Designing a nanobody against a MafI family immunity protein

Our target is a MafI family immunity protein from Alteromonadales, or possibly one domain of it: MSTTEKWKLISEELLAAYKLLPSDIKESDFGYSKEDFLHYLSVNELRLAMEELDGVMENNISPGVLFWEHMINAANLMNRPEHATKYERFKIAT

Our starting binder is this nanobody: QVQLQESGGGLVQPGGSLRLSCAASGFTFSDYMMSWVRQAPGEGREWVSSIAPSGSKTWYADSVKGRFTIARDNVKNTLYLLMDSLKSDDTAVYYCAKVEISPSFVEIGYWGQGTQVTVSS

The predicted pose of the binder on its target:
Amino acid sequence: MSTTEKWKLISEELLAAYKLLPSDIKESDFGYSKEDFLHYLSVNELRLAMEELDGVMENNISPGVLFWEHMINAANLMNRPEHATKYERFKIAT
Amino acid sequence: QVQLQESGGGLVQPGGSLRLSCAASGFTFSDYMMSWVRQAPGEGREWVSSIAPSGSKTWYADSVKGRFTIARDNVKNTLYLLMDSLKSDDTAVYYCAKVEISPSFVEIGYWGQGTQVTVSS
């Protein structure tokens, strides 16, 4: 799989997670936002996009198991096991 | 059909200023995040700045923070880049770009010819 194909798959997973967010998100204490997430995707900052998306949820009820499954898939595709482990815990706590 | 036309480039001394403009047509301009991207001779494209659809939020590459200002006029369908304190490293062709968002991707689309900015002593 080429690097470009891998980046597309990661973006697809992150967008799938993003679409599961509720329309009325409680504001993050640290300034995480949906707009920053989309910006990071547009400039291919995939790690920042992933971290932004999990940060958006900090003051919100879990969006559900499927959301965290997409986040885990993205983390694994990026070879980021610490992120994947964190998201597994969030999925289980859902 | 999406059309983006950049203008306002030119030759300027270090420390000088320029204002780039981008006329947009063929899409609902106010619905889209817009970006400036540049390409120096023999180099890949480098993202410079982006602005949210409403203009409410802006982002800058570290190399231009504090020197460049992105703005948009959603009535005139025009994107701007105000460049101050120009350096020789800013020499490039500057492109206006529309950010494409779909169910499966987000990417920067380039539809203009660009405008040349040359900073030389």
């Amino acid at each position: 799989m080429s690097t470009t194909e891998k980046w597309k798959l990661i973006s697809e997973e992150l967008l799938a997670a993003y679409k599961l967010l509720p329309s009325d998100i409680k504001e993050s204490d640290f300034g995480y936002s949906k707009e920053d997430f989309l910006h990071y995707l547009s400039v291919n900052e995939l790690r920042l996009a992933m971290e932004e998306l999990d940060g958006v949820m900090e003051n919100n009820i879990s969006p559900g198991v499927l959301f965290w499954e997409h986040m885990i898939n993205a983390a694994n595709l990026m070879n980021r096991p610490e992120h994947a482990t964190k998201y597994e815990r969030f999925k289980i706590a859902t | 059909q999406v059309q983006l036309q950049e203008s306002g480039g030119g030759l300027v001394q270090p420390g000088g200023s320029l204002r780039l403009s981008c006329a947009a047509s063929g899409f609902t301009f106010s619905d889209y995040m817009m970006s400036w991207v540049r390409q120096a001779p023999g180099e890949g494209r480098e993202w410079v700045s982006s602005i949210a659809p409403s203009g409410s939020k802006t982002w800058y590459a570290d190399s231009v923070k504090g020197r460049f200002t992105i703005a948009r006029d959603n009535v005139k369908n025009t994107l701007y880049l105000l460049m101050d304190s120009l350096k020789s490293d800013d020499t490039a062709v500057y492109y206006c770009a529309k950010v494409e968002i779909s169910p499966s991707f987000v990417e920067i689309g380039y539809w203009g010819q660009g405008t040349q900015v040359t900073v030389s002593s």

The site is mostly helical. One stretch of the target presents Glu12, Leu15 and Lys19. Another presents acidic Glu35 and Asp36, then Leu38, His39, Leu41, Ser42 and Val43, with Gly31 and Ser33 in a nearby loop. I number each chain sequentially, without an antibody scheme.

The structures and effects I describe come from a prediction model, and real binding may differ. Every mutation is in the nanobody, and each candidate is built on the best design so far and compared with it.

We begin with alanine in place of Val106, a CDR3 residue resting against the target's Leu15, Leu41 and Ser42. If this mutation is made, binding is likely to be poorer. The model no longer places the nanobody with confidence. Alanine is probably too short to cover those leucines, and we keep valine.

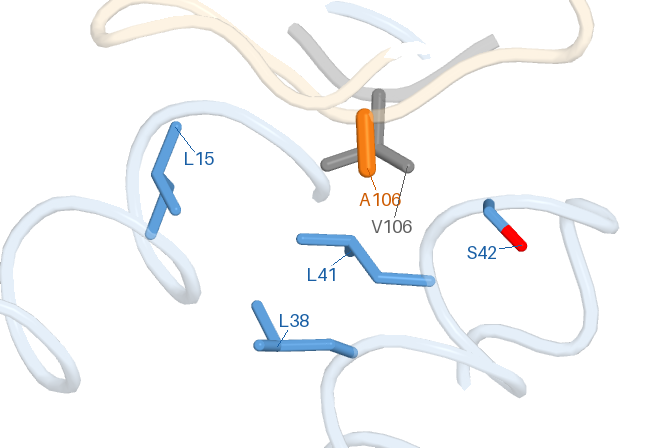
Alanine in place of Val106 near Leu15, Leu38, Leu41 and Ser42, with the old side chain gray, the new one orange and target residues blue. These views use one predicted model apiece and draw its polar contacts as dashes; a bond that most other predictions lack is treated as absent in the text.

Next comes tyrosine in place of Val99, which sits in CDR3 against the target's Ser42. For this mutation, predicted binding is lower. No reliable arrangement of the complex emerges, so I can only suggest that the ring crowds a space suited to valine.

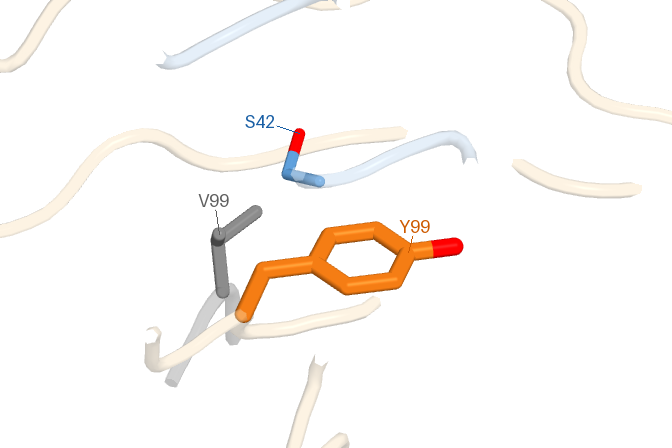
Tyrosine in place of Val99, beside the target's Ser42.

Now take tyrosine in place of Met33 in CDR1, with isoleucine in place of Val106. The methionine lies against the target's His39, and the valine against Leu15, Leu41 and Ser42. The result is expected to be a looser binder than the starting design. Its position on the target is uncertain. Both mutations add bulk at existing contacts, and either could be responsible.

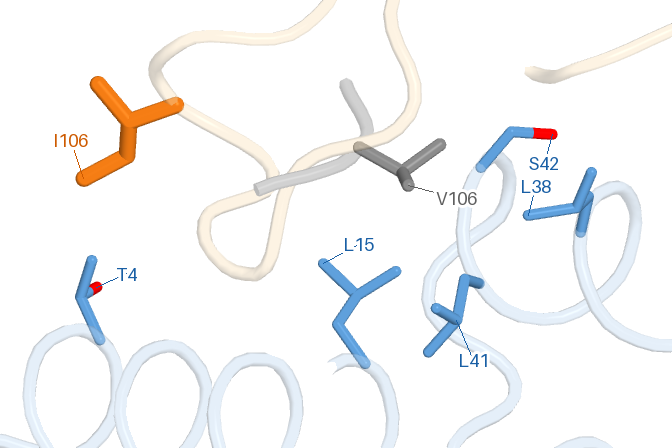
Isoleucine in place of Val106, overlaid on the earlier pose, with the target's Leu15, Leu38, Leu41 and Ser42.

Another pair puts arginine in place of Met33 and aspartate in place of Pro103. The methionine meets the target's His39, while the proline, in CDR3, hydrogen-bonds through its backbone to the target's Lys19. I'd call this pair a predicted loser for binding. The model cannot settle on a complex. Burying either new charge could be costly, as could losing proline's stiffness.

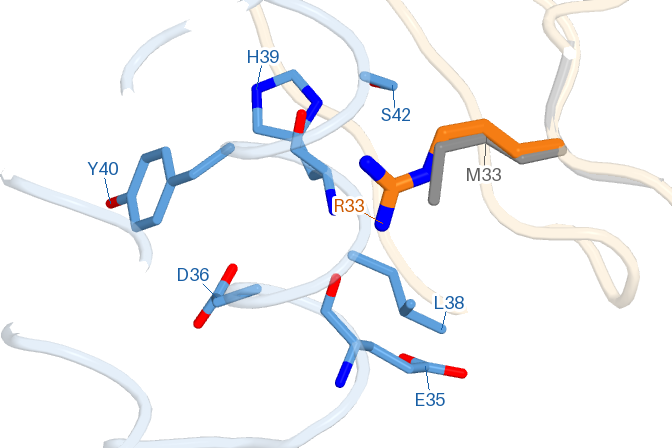
Arginine in place of Met33, overlaid on the earlier pose, near target residues including Glu35, Asp36 and His39.

Consider arginine in place of Pro103 with aspartate in place of Ser104. The proline has that backbone bond, and the serine grazes the target's Glu12, Leu15 and Lys19. Against the target, this form is predicted to perform worse than the starting design. There are no dependable new contacts to inspect. Arginine might repel Lys19, or aspartate might repel Glu12, but we cannot separate their effects.

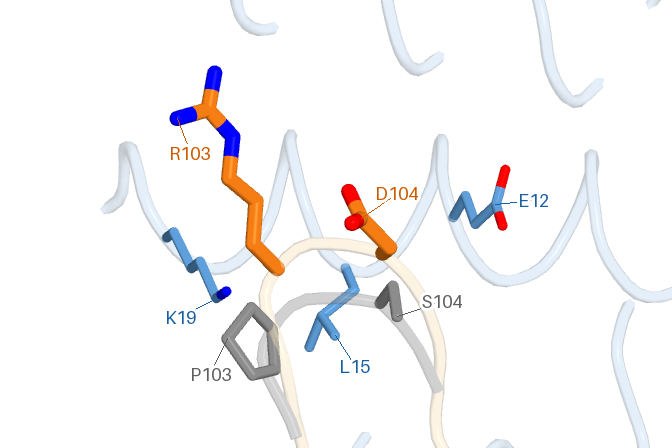
Arginine in place of Pro103 and aspartate in place of Ser104, with the target's Glu12, Leu15 and Lys19.

Still on the starting design, we have arginine in place of Glu107, a CDR3 residue with no consistent target contact. Under this mutation, the interface is expected to become stronger. Arginine only brushes the target's Ser42, which hardly explains the gain. The target is acidic overall, so exchanging a negative charge for a positive one may help at a distance. We carry Arg107 forward.

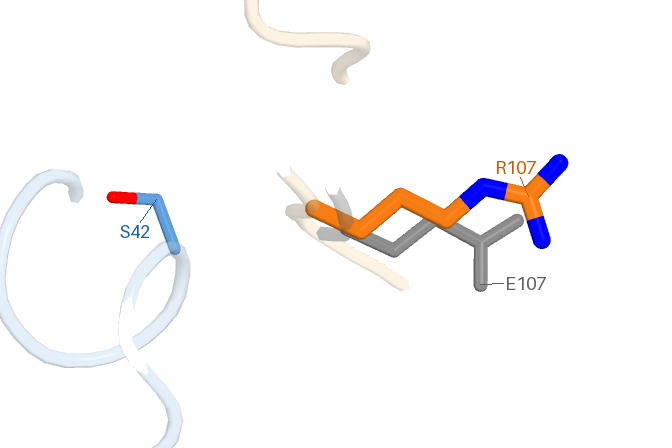
Arginine in place of Glu107, beside the target's Ser42.

The next candidate has valine in place of Tyr32 and isoleucine in place of Ser104. The tyrosine, in CDR1, makes no lasting contact, and the serine now skims the target's Glu12 and Leu15. If these mutations are made, binding is likely to be better. Val32 makes no lasting contact either, while Ile104 lightly touches Glu12, Leu15 and Lys19. A greasier side chain near Leu15 may help, but so might a change in CDR1's shape. Both mutations join the best design so far.

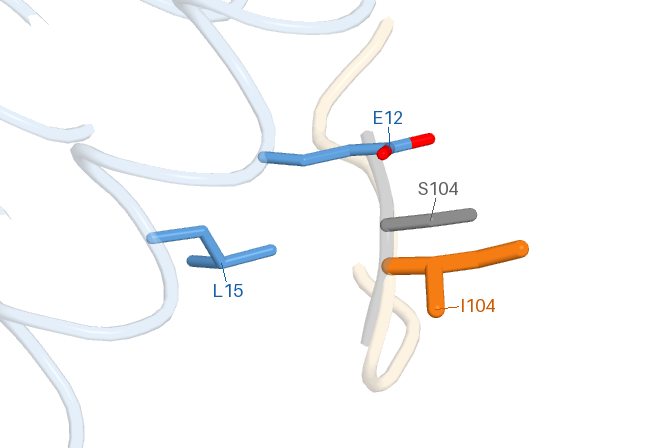
Isoleucine in place of Ser104, with the target's Glu12 and Leu15.

Here is phenylalanine in place of Met33, whose partner is the target's His39. For this mutation, computed binding is higher. The ring lies against the target's Glu35 and Leu38 instead, and the nanobody's Ser56 gains a hydrogen bond to Glu35. A rigid, nonpolar ring plausibly fits against the leucine and the carbon stem of the glutamate. The earlier tyrosine had an extra hydroxyl and came with a second mutation, so it was a different test. We keep Phe33.

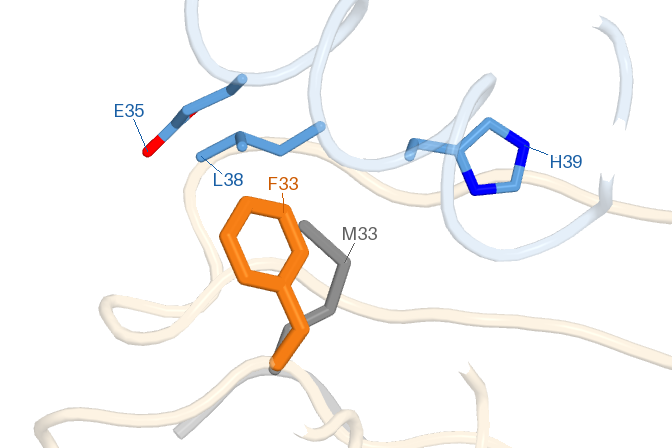
Phenylalanine in place of Met33, with the target's Glu35, Leu38 and His39.

In CDR2, we evaluate asparagine in place of Pro53, which just reaches the target's Glu35. The resulting nanobody is predicted to bind about as tightly as the best design so far. Asparagine makes the same glancing contact, suggesting that neither side chain contributes much there. Proline stays.

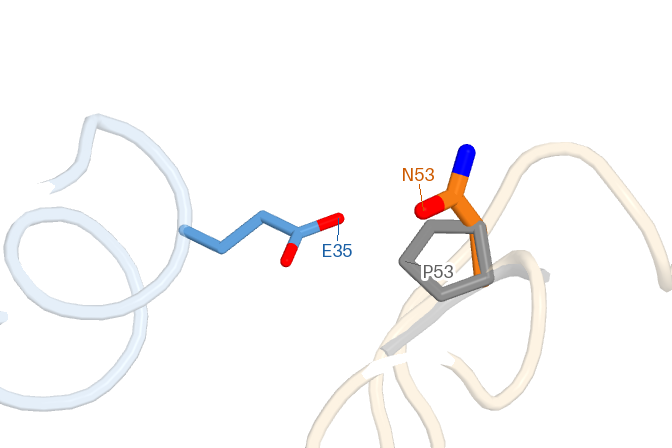
Asparagine in place of Pro53, beside the target's Glu35.

Back in CDR3, take phenylalanine in place of Ile104 and glycine in place of Arg107. The isoleucine grazes the target's Glu12 and Leu15, and the arginine grazes Ser42. I'd call this combination a loser for modelled binding. Phe104 skims only Leu15, Gly107 stays just within reach of Ser42, and the nanobody's Val106 loses a contact it had acquired with the target's Leu38. Lost charge, a floppier loop or the larger ring could each matter. We keep neither mutation.

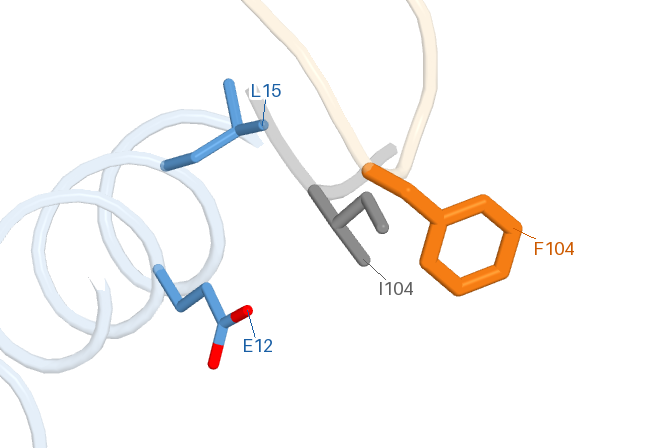
Phenylalanine in place of Ile104, with the target's Glu12 and Leu15.

What about leucine in place of Arg107, at that same light contact with the target's Ser42? This form is predicted to perform far worse than the best design so far. Leucine still brushes Ser42, but over in CDR2, Lys57 loses its packing against the target's Asp36. The local contact doesn't explain so large a drop, though it fits the idea that arginine's charge is useful.

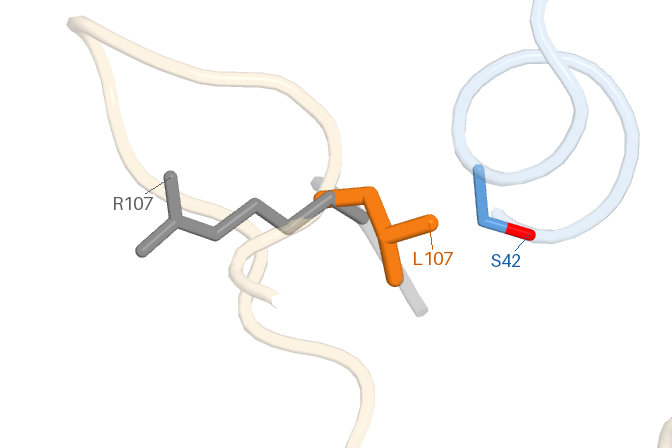
Leucine in place of Arg107, beside the target's Ser42.

Now we put histidine in place of Lys57 and lysine in place of Trp59, both in CDR2. Lys57 hydrogen-bonds to the target's Ser33 and lies against Asp36, forming a salt bridge. Trp59 covers the target's Glu35, Asp36 and His39 and hydrogen-bonds to Asp36. Under these mutations, the interface is expected to become much weaker. The model finds no convincing placement. Histidine is shorter than lysine and mostly neutral, and lysine lacks tryptophan's broad face, so the pair probably dismantles the grip around Asp36.

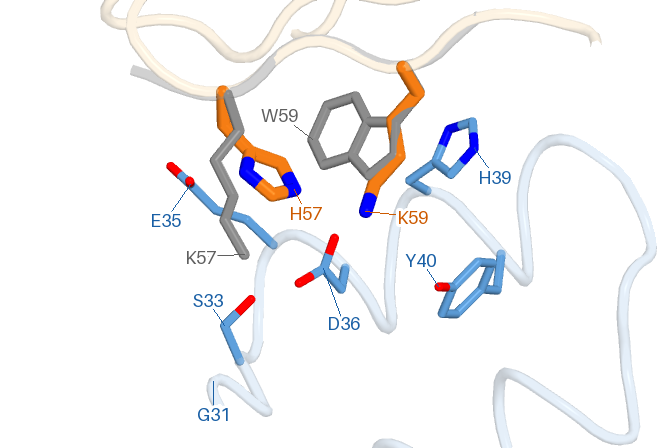
Histidine in place of Lys57 and lysine in place of Trp59, overlaid on the earlier pose, near the target's Ser33, Glu35, Asp36 and His39.

Next is threonine in place of Val106, which nestles among the target's Leu15, Leu38, Leu41 and Ser42. If this mutation is made, binding is likely to be far poorer. The binding geometry becomes uncertain. Threonine has nearly valine's shape, with a hydroxyl replacing a methyl, so I infer that this leucine patch tolerates a polar group badly.

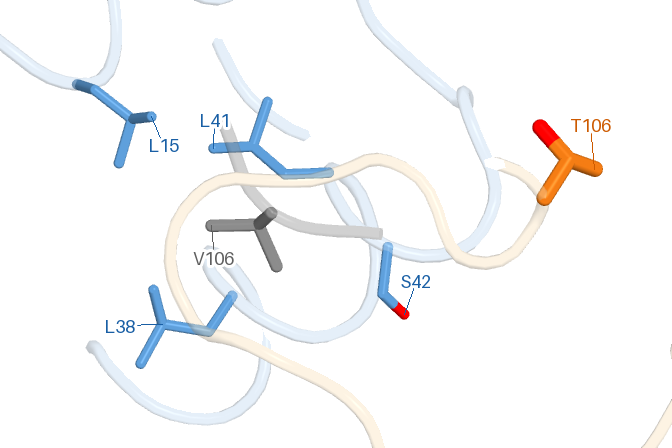
Threonine in place of Val106, overlaid on the earlier pose, with the target's Leu15, Leu38, Leu41 and Ser42.

We turn to lysine in place of Phe33, the ring against the target's Glu35 and Leu38. For this mutation, predicted binding is much lower. We get no trustworthy complex. Despite the acids nearby, this position seems to need nonpolar packing more than positive charge, which also fits the earlier candidate with arginine here.

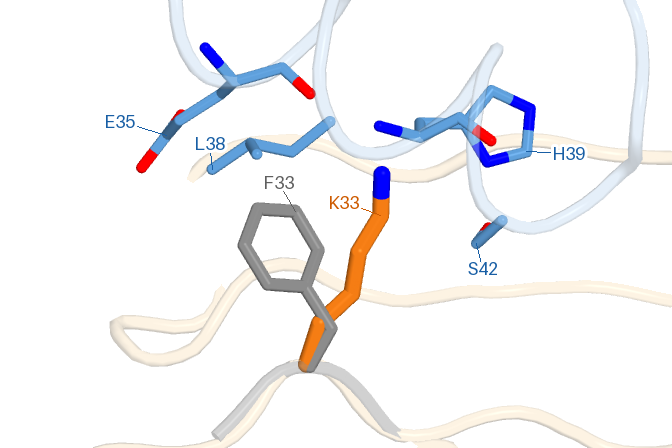
Lysine in place of Phe33, overlaid on the earlier pose, with the target's Glu35, Leu38, His39 and Ser42.

This time it is tyrosine in place of Arg107, which skims the target's Ser42. The result is modelled as a looser binder than the best design so far. Tyrosine retains that faint contact, while the nanobody's Val106 loses its packing on the target's Leu38. Like leucine and glycine, tyrosine removes the positive charge, a plausible common cause. Arginine stays.

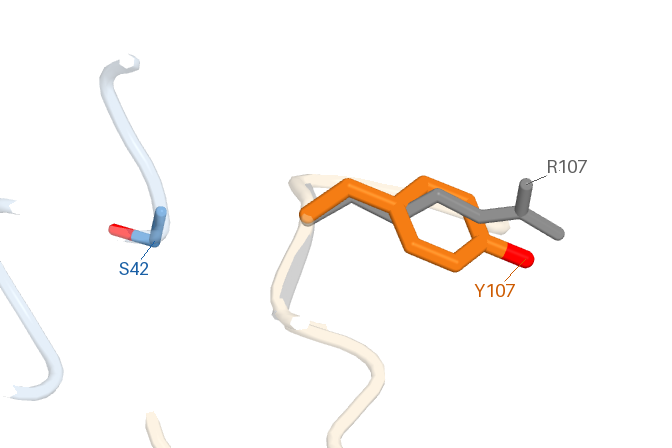
Tyrosine in place of Arg107, beside the target's Ser42.

Consider methionine in place of Ser50 in CDR2, with valine in place of Ile108 in CDR3. The serine just reaches the target's His39, and the isoleucine presses on Ser42. On the prediction, I'd call this pair a heavy loser. Met50 makes fuller contact with His39, but Val108 scarcely reaches Ser42, and the hydrogen bonds from Ser56 and Lys57 to the target's Glu35 and Ser33 disappear. Methionine may push CDR2 out of position, or the shorter valine may remove needed support.

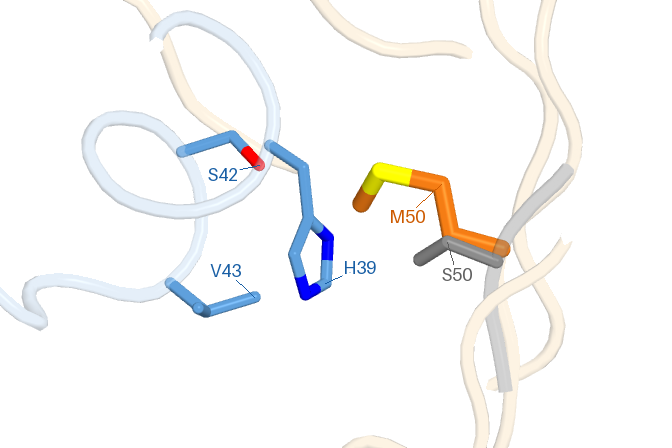
Methionine in place of Ser50, with the target's His39, Ser42 and Val43.

Now take glutamine in place of Ser50 and, in CDR3, tyrosine in place of Phe105. The old residues lightly touch the target's His39 and Leu15, respectively. This form is predicted to perform on a par with the best design so far. Gln50 rests on His39 and hydrogen-bonds to it and to Ser42, while Tyr105 still grazes Leu15. Meanwhile, Val106 loses its packing on the target's Leu38. That loss, or the cost of stripping water from polar groups, may cancel the new bonds. Neither mutation is kept.

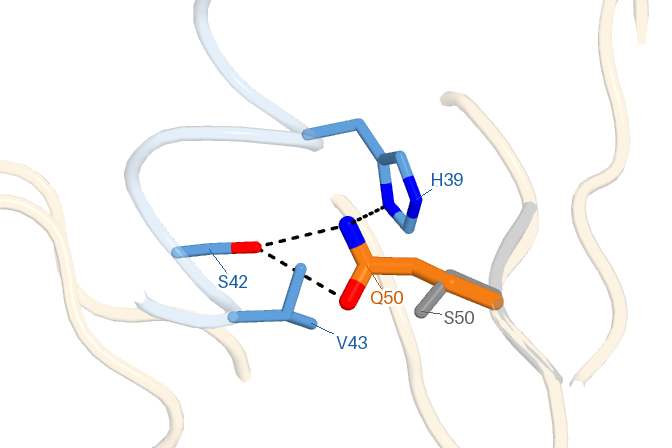
Glutamine in place of Ser50, with the target's His39, Ser42 and Val43.

The best design overall therefore carries Val32, Phe33, Ile104 and Arg107. It has a confidently modelled interface and is predicted to bind far better than the starting nanobody.

Here is its sequence: QVQLQESGGGLVQPGGSLRLSCAASGFTFSDVFMSWVRQAPGEGREWVSSIAPSGSKTWYADSVKGRFTIARDNVKNTLYLLMDSLKSDDTAVYYCAKVEISPIFVRIGYWGQGTQVTVSS

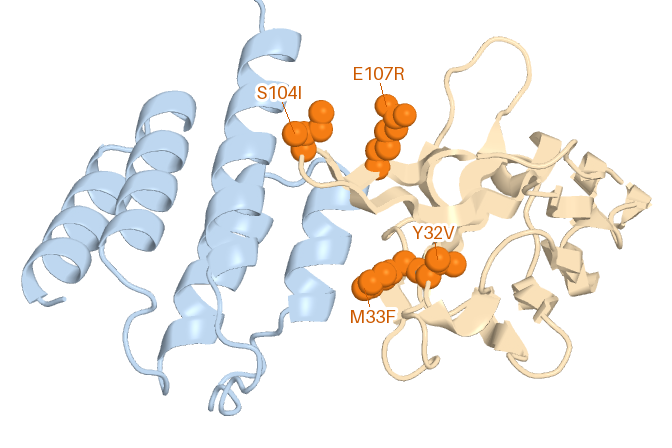
The whole final complex, with the target pale blue, the nanobody pale orange and side chains that differ from the start as orange spheres.

So what does this target want? Around its Glu35 and Asp36, the predictions favor aromatic packing alongside hydrogen bond donors. The nanobody's Phe33 covers Glu35 and Leu38, Ser56 bonds to Glu35, and Lys57 and Trp59 hold Asp36. Framework Trp47, never varied here, rests on the target's His39 and Val43.

At the target's leucine patch, the predictions favor a compact, nonpolar valine at binder position 106. Nearby, they support keeping Val99 small, Pro103 with its backbone bond to the target's Lys19, and Ile108 against the target's Ser42. At the edge, they prefer positively charged arginine at 107, and they support Val32 and Ile104 only as a pair.

They argue against shrinking Val106 or making it polar, putting positive charge at binder position 33, and replacing Lys57 and Trp59 together. And they give us no reason to add contacts at binder position 50 when existing ones are lost along the way.